The target is enamine/imine deaminase from Marinomonas.

Target sequence: MLHSIETKLAPSESEICSQAIKSGSWVFLSGQIPLLVESNTLLDGSIEEQTAQVFRNLENIAKASGGSLSDVVKLTIYLKNMANLAEFNREMVKHFQDPLPARAVISVAALPMNAELEVEAIMMIADPAWALAVT

Starting nanobody, numbered sequentially along the chain: QLQLVESGGGLVQPGGSLRLSCEASGFIFNIIVDAWYRQAPGKQRELVAFINIWGEKKYADSVKGRFTISRDNAKNTVYLQMNSLRPEDTAIYYCAKAEHLRGVEVELYWGKGTPVTVSS

Structure prediction before any mutation:
């Protein structure tokens, strides 16, 4: 069974896609750009500040899924400019503990709203039916 | 420390109704499912119903259509509405909560139970 995840604490385009989909123990998080929830505009700041906003958006979706960023097993990072990778990395490591998630980093020609970066994630968390069965 | 307290049990005639409550106190963090179990004399504890964080509900076949689980997050309380009660529903009823720890790891918390007796 598929569960659509929704929270007002993260940006939403509910007519086009879900913020995340949970199927069993897997949660697939929609790609996030550094949108500010209240204004629905991109955060104007350094790459580190934009990265922090992306992970804030992902964290809020992860919490609505029943977990947190600590449950992320895979990240895919899209950068318009690979020169920004070092700055992205300095911020990213603040949001994760060992073991770090697997990841890929890809340079792209464009992103929505002309964003500088986008991050999508895959999480693993306990399925409610499985949680009850193991006890 | 999380504590669960059931209430609402008692003696009721067949065909009657009871509403069980499970109030949580203490620190509550990352609960992914609320459940009711029951244990009749001489039998193993069995799952009666659960509700997850998205509101999806599941019931044991023996209680479908008669029992309803619900949750009031503002009061940290989970309910079991039991209608059309039968003598075979006689049991100690326990609430349980599953806390998500990390990945697929969970911890279960149990209440002390509330007895329900259905007899003429």
């Amino acid at each position: 069974m598929l569960h659509s995840i929704e929270t007002k604490l993260a940006p939403s385009e509910s007519e086009i896609c879900s913020q995340a989909i949970k199927s069993g123990s897997w949660v697939f998080l929609s790609g996030q750009i550094p949108l500010l929830v209240e204004s629905n505009t991109l955060l104007d700041g350094s790459i580190e500040e934009q990265t922090a906003q992306v992970f804030r958006n992902l964290e809020n979706i992860a919490k609505a899924s029943g977990g947190s960023l600590s449950d992320v097993v895979k990240l895919t990072i899209y950068l318009k400019n690979m020169a920004n990778l070092a700055e992205f990395n300095r911020e990213m490591v603040k949001h994760f503990q060992d073991p770090l998630p697997a990841r890929a980093v890809i340079s792209v020609a464009a992103l929505p709203m002309n964003a500088e970066l986008e991050v999508e994630a895959i999480m693993m968390i306990a399925d409610p039916a499985w949680a009850l069965a193991v006890t | 420390q999380l504590q669960l307290v059931e209430s609402g049990g008692g003696l009721v005639q067949p065909g009657g109704s009871l509403r069980l409550s499970c109030e949580a106190s203490g620190f509550i963090f990352n609960i992914i499912v609320d459940a009711w179990y029951r244990q009749a004399p001489g039998k193993q504890r069995e799952l009666v119903a659960f509700i997850n964080i998205w509101g999806e509900k599941k019931y044991a076949d023996s209680v479908k259509g008669r029992f309803t689980i619900s949750r009031d997050n503002a009061k940290n309380t989970v309910y079991l509405q039991m209608n059309s009660l039968r003598p075979e529903d006689t049991a100690i009823y326990y609430c349980a909560k599953a806390e998500h720890l990390r990945g697929v790891e969970v911890e279960l918390y149990w209440g002390k139970g509330t007895p329900v007796t259905v007899s003429s």

All structures and binding effects described here are predictions, not measurements.

What happens when the binder takes two replacements, isoleucine 53 to leucine in CDR2 and arginine 102 to asparagine in CDR3? Ile53 only grazes the target's Ala64, Ser65 and Gly66, while Arg102 hydrogen-bonds to the backbone of its Ser70.

Result: Predicted binding is weaker, so the starting nanobody remains the reference, the best design so far. No reliable bound structure emerges, but asparagine may be too short to reach Ser70.

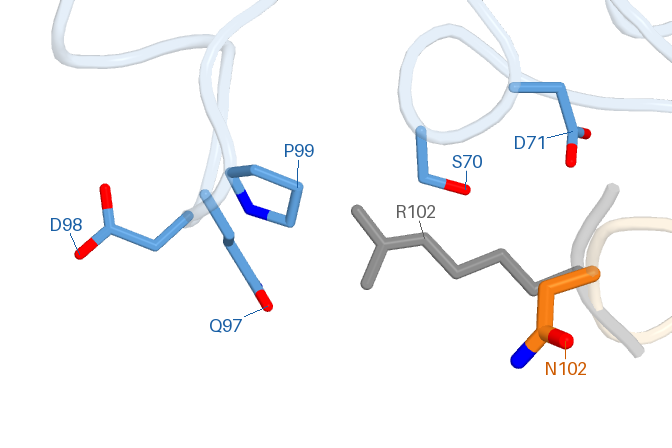
Arginine 102 to asparagine near target Ser70 and Asp71, with the old side chain gray, the new one orange and target residues blue. The close-ups each come from a single predicted structure, whose polar contacts are dashed; a bond that most other predictions lack is treated as absent in the text.

How does a design fare with aspartate 34 to threonine in CDR1, plus glycine 103 to phenylalanine and valine 104 to proline in CDR3? Asp34 has no lasting target contact. The Gly103 backbone hydrogen-bonds to target Asp71 and Ala126, and Val104 rests against target Met124, Ala126 and Trp130.

Result: The combination is expected to reduce affinity and is dropped. Its placement is uncertain, and no single replacement can be blamed.

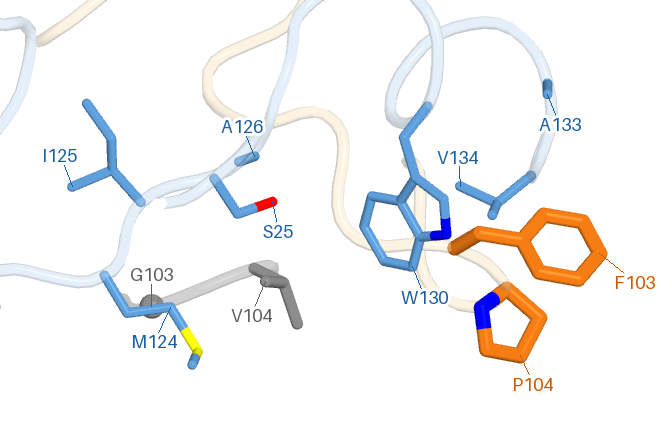
Glycine 103 to phenylalanine and valine 104 to proline, overlaid on the reference pose near target Met124, Ala126 and Trp130.

What about isoleucine 32 to arginine and alanine 35 to glycine in CDR1, with isoleucine 53 to tryptophan? On the target, Ile32 touches Gly66 and Ala126, Ala35 meets Leu132, and Ile53 skims Ala64 through Gly66.

Result: Predicted binding is weaker, and the reference stays. With no dependable model of the complex, lost nonpolar contact and crowding are only possible explanations.

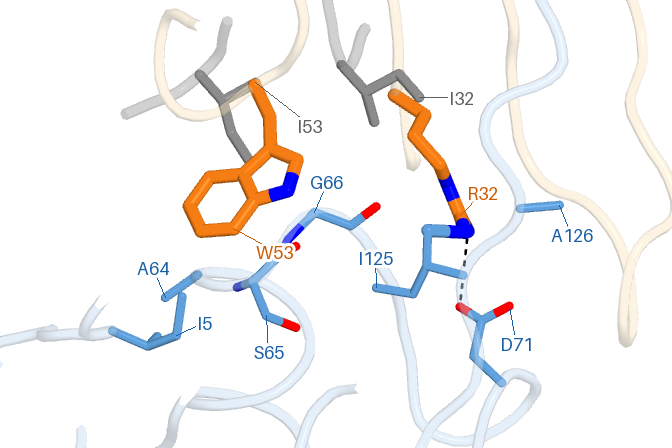
Isoleucine 32 to arginine and isoleucine 53 to tryptophan near target Ser65, Gly66 and Ala126.

What does glycine 103 to phenylalanine do alone? This glycine holds target Asp71 and Ala126 through backbone hydrogen bonds.

Result: The replacement is expected to enhance affinity, and this design becomes the reference. Both bonds survive, the ring lies against target Asp71, Val73 and Pro99, and binder Arg102 settles against target Ser70. The ring probably covers surface that glycine leaves bare. The earlier loss with Phe103 therefore seems to involve the accompanying Thr34 or Pro104.

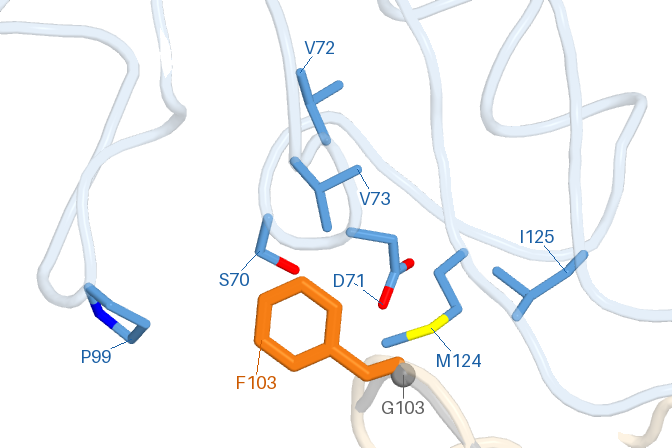
Glycine 103 to phenylalanine near target Asp71, Val73 and Pro99.

How does histidine 100 to tyrosine affect the interface? In CDR3, His100 hydrogen-bonds to target Asp71 and nestles against both it and Ile125.

Result: Predicted binding is much weaker, so histidine stays. The binder cannot be placed reliably; tyrosine may be too long to reproduce the bond to Asp71.

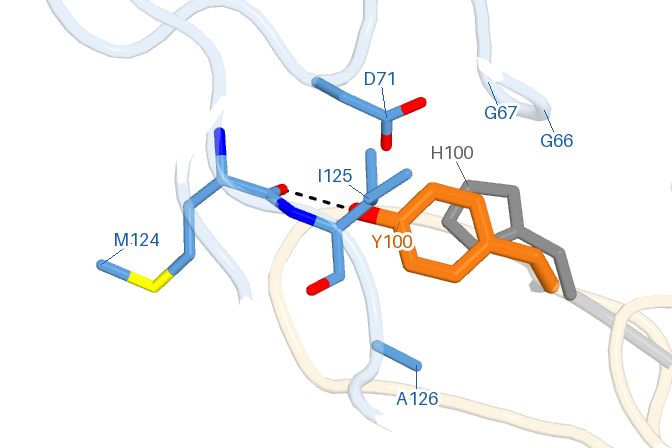
Histidine 100 to tyrosine near target Asp71 and Ile125.

What follows from phenylalanine 50 to isoleucine, histidine 100 to methionine and phenylalanine 103 to lysine? Phe50, in CDR2, touches target Leu132. His100 engages target Asp71 and Ile125, and the Phe103 ring covers target Asp71, Val73 and Pro99.

Result: Expected affinity falls sharply, and none is kept. No trustworthy complex is available, though removing three contacting rings plausibly loosens the fit in several places.

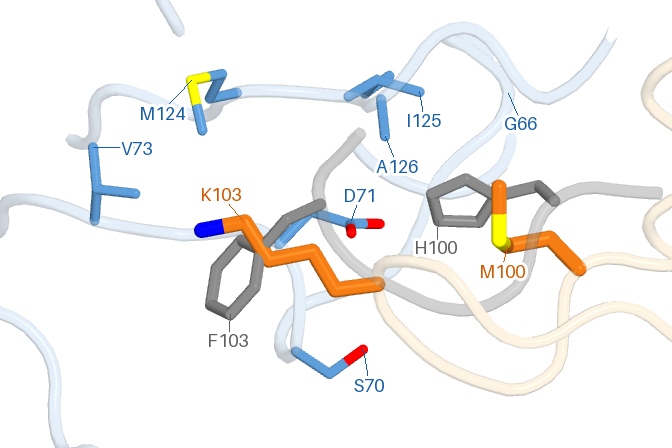
Phenylalanine 103 to lysine and histidine 100 to methionine near target Asp71, Val73 and Ile125.

What if tryptophan 54 to serine accompanies histidine 100 to phenylalanine? In CDR2, Trp54 lies against target His3, Ile5, Lys22 and Ser65, hydrogen-bonding to His3 and the Ala64 backbone. His100 bonds to target Asp71.

Result: The pair is expected to reduce affinity greatly, leaving the reference unchanged. The bound arrangement is unresolved, but serine lacks tryptophan's broad face and a phenyl ring cannot replace histidine's hydrogen bond, so either could contribute.

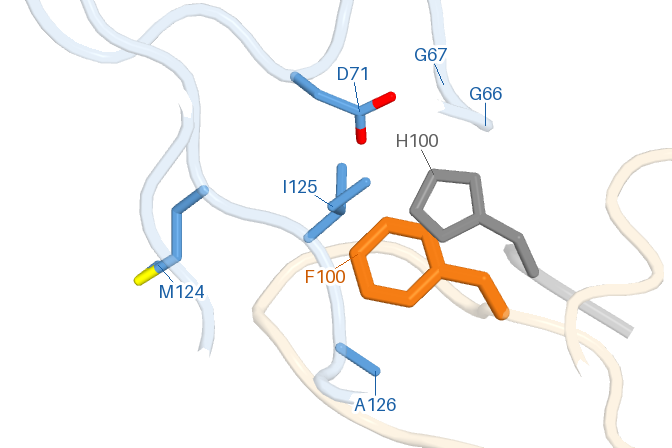
Histidine 100 to phenylalanine, overlaid on the reference pose near target Asp71 and Ile125.

How do valine 33 to alanine in CDR1 and alanine 98 to leucine in CDR3 play out? Val33 contacts target Pro128 and Leu132, while Ala98 scarcely reaches target Ala131, all in one helix.

Result: Predicted binding is stronger, and both enter the reference. Ala33 keeps only Pro128, while Leu98 spans Pro128, Ala131 and Leu132. Nearby, binder Ile32 and Phe50 gain contact with Pro128 as Asn52 loses it, and binder Val104 and Val106 slip from target Trp130 and Ala131, respectively. The smaller residue may make room for the larger, although their effects are not separated.

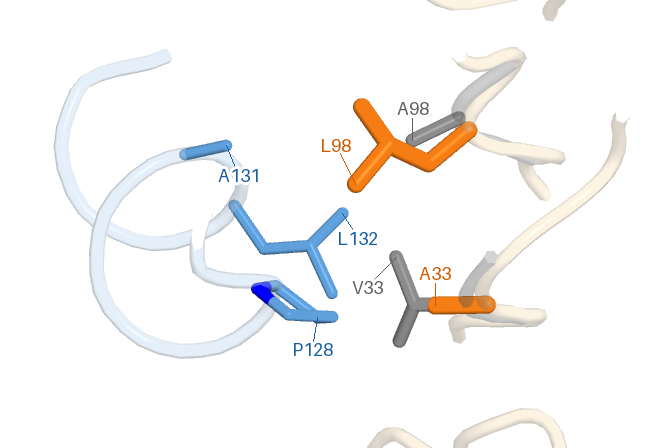
Alanine 98 to leucine and valine 33 to alanine near target Pro128, Ala131 and Leu132.

What comes of phenylalanine 50 to tyrosine, phenylalanine 103 to serine and, also in CDR3, leucine 108 to tyrosine? Phe50 now touches target Pro128, Ala129 and Leu132. Phe103 covers target Asp71, Val73, Pro99 and Met124, and Leu108 meets target Thr135.

Result: This design is set aside, with far weaker predicted binding. Tyr50 loses Pro128, while Tyr108 keeps Thr135 and adds a hydrogen bond to the target's Ala131 backbone. Ser103 retains the backbone bonds but none of the ring's packing, a likely contributor given what that ring adds over glycine.

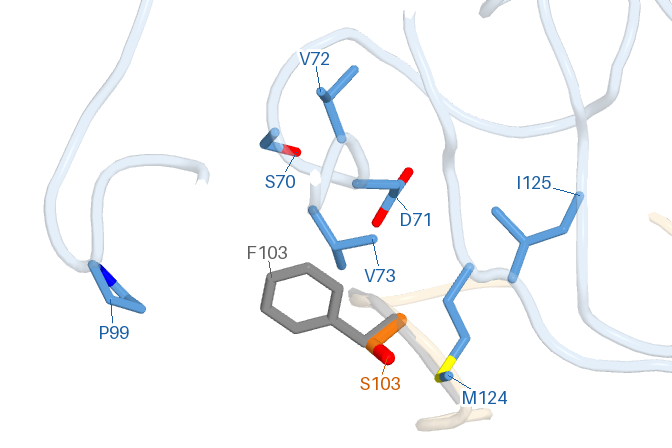
Phenylalanine 103 to serine near target Asp71, Val73, Pro99 and Met124.

Where does histidine 100 to asparagine lead? The histidine offers a hydrogen bond to target Asp71 and close contact with Asp71 and Ile125.

Result: Predicted binding is weaker, and His100 is retained. Asn100 still bonds to Asp71, touches Ile125 and even adds a bond to the target's Ala126 backbone, but it no longer sits snugly against Asp71. This suggests that histidine's shape matters alongside its hydrogen bonding.

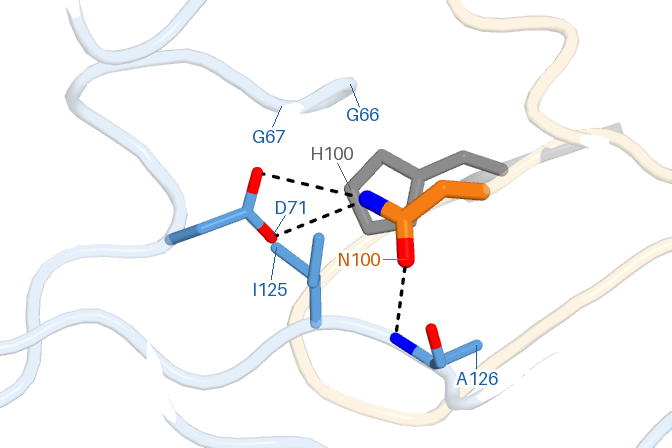
Histidine 100 to asparagine near target Asp71, Ile125 and Ala126.

What is the effect of valine 104 to proline with valine 106 to phenylalanine? In CDR3, Val104 touches target Met124, and Val106 only brushes target Ala126 and Ala131.

Result: A large drop in affinity is predicted, so the reference holds. Phe106 reaches target Trp130 and Ala131, but Pro104 loses Met124, and neighbouring Phe103 loses both its hydrogen bond and its packing with target Asp71. Proline's constrained backbone may distort the loop, outweighing contacts gained elsewhere.

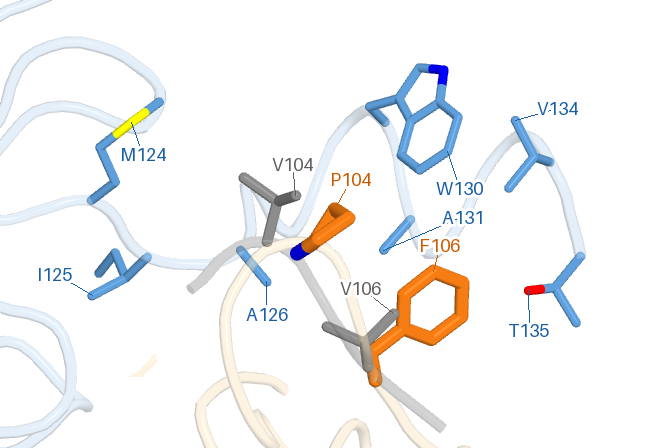
Valine 106 to phenylalanine and valine 104 to proline near target Met124, Trp130 and Ala131.

How does valine 106 to phenylalanine fare alongside isoleucine 53 to leucine and glutamate 99 to arginine? Val106 lightly touches target Ala126 and Ala131, Ile53 skims target Ala64 through Gly66, and Glu99 in CDR3 has no consistent target partner.

Result: Together they are expected to enhance affinity, and all three join the reference. Phe106 lies against target Trp130 and Ala131, while Leu53 remains peripheral and Arg99 finds no steady partner. The new aromatic contact is the most visible explanation, though it is not tested alone. The outcome also points toward proline as the problem in the preceding design.

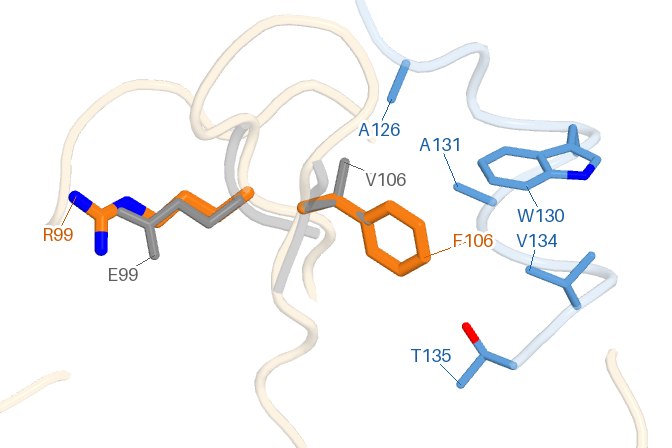
Valine 106 to phenylalanine and glutamate 99 to arginine, shown with target Trp130, Ala131 and Val134.

What happens with tryptophan 54 to serine and leucine 101 to histidine? Trp54 covers target His3, Ile5, Lys22 and Ser65, whereas Leu101 in CDR3 just grazes target Asp71.

Result: Predicted binding is much weaker, and neither is carried forward. No convincing complex emerges. Both designs containing Ser54 fare badly, which implicates the missing tryptophan, though each carries another replacement.

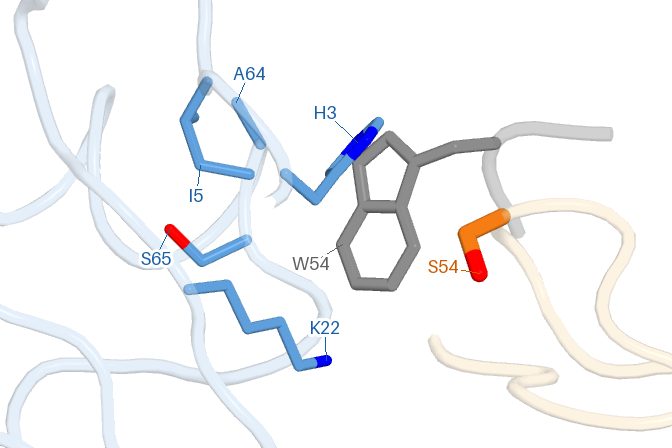
Tryptophan 54 to serine near target His3, Ile5, Lys22 and Ser65.

What does phenylalanine 103 to histidine change? The phenyl ring rests on target Asp71, Val73 and Pro99.

Result: The replacement is expected to reduce affinity, so Phe103 stays. His103 preserves the backbone bonds and touches target Asp71 and Met124, but loses Val73 and Pro99. Those nonpolar residues probably suit a larger, less polar ring.

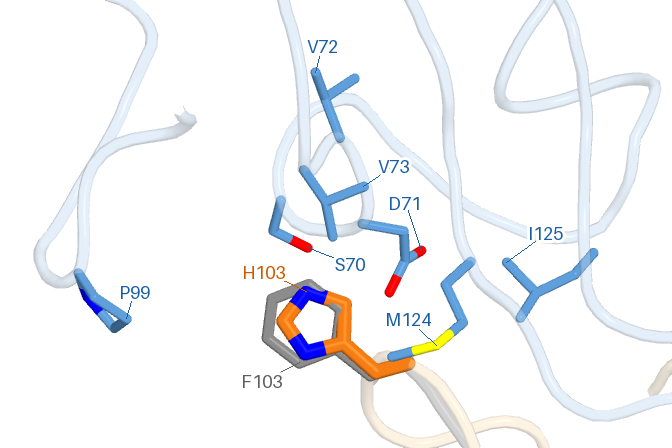
Phenylalanine 103 to histidine near target Asp71, Val73, Pro99 and Met124.

How does the binder respond to lysine 58 to glutamine, leucine 98 to histidine and phenylalanine 103 to isoleucine? Lys58 in CDR2 touches target Met1. Leu98 spans target Pro128, Ala131 and Leu132, and Phe103 covers target Asp71, Val73 and Pro99.

Result: Predicted binding is far weaker, and the reference stands. Without a reliable structure the cause is open, but histidine may suit the nonpolar helix face poorly, and branched isoleucine may not fit where a flat ring does.

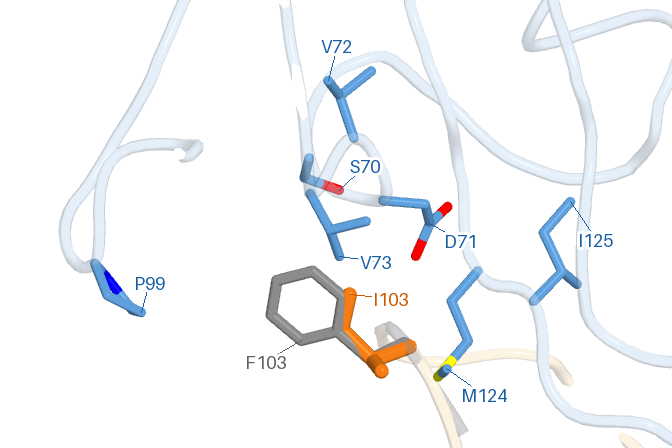
Phenylalanine 103 to isoleucine near target Asp71, Val73 and Pro99.

The best design overall carries valine 33 to alanine, isoleucine 53 to leucine, alanine 98 to leucine, glutamate 99 to arginine, glycine 103 to phenylalanine and valine 106 to phenylalanine. Its interface is confidently modelled, and its predicted binding is much stronger than the starting nanobody's.

Final sequence: QLQLVESGGGLVQPGGSLRLSCEASGFIFNIIADAWYRQAPGKQRELVAFINLWGEKKYADSVKGRFTISRDNAKNTVYLQMNSLRPEDTAIYYCAKLRHLRFVEFELYWGKGTPVTVSS

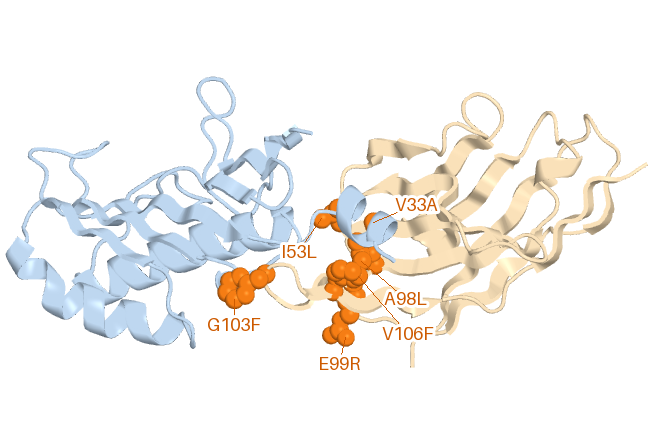
The final complex, with the target pale blue, the binder pale orange and side chains that differ from the start as orange spheres.

Against this target, the predictions favor nonpolar coverage of the helix running from Pro128 to Val134. Binder Ala35, Tyr37, Leu47, Phe50 and Leu98 surround its Leu132, with small Ala33 beside its Pro128 and aromatic Phe106 against its Trp130 and Ala131. Around target Asp71, they favor the binder's His100, which combines fit with a hydrogen bond, and Phe103, which keeps its backbone bonds while reaching target Val73 and Pro99. They also favor retaining the binder's broad Trp54 near target His3 and Ile5, and its long Arg102 near target Ser70.

On the binder, the predictions disfavor tyrosine or asparagine at 100 and glycine or histidine at 103. On evidence from combined replacements only, they also argue against other non-aromatic residues at 103, serine at 54 and proline at 104.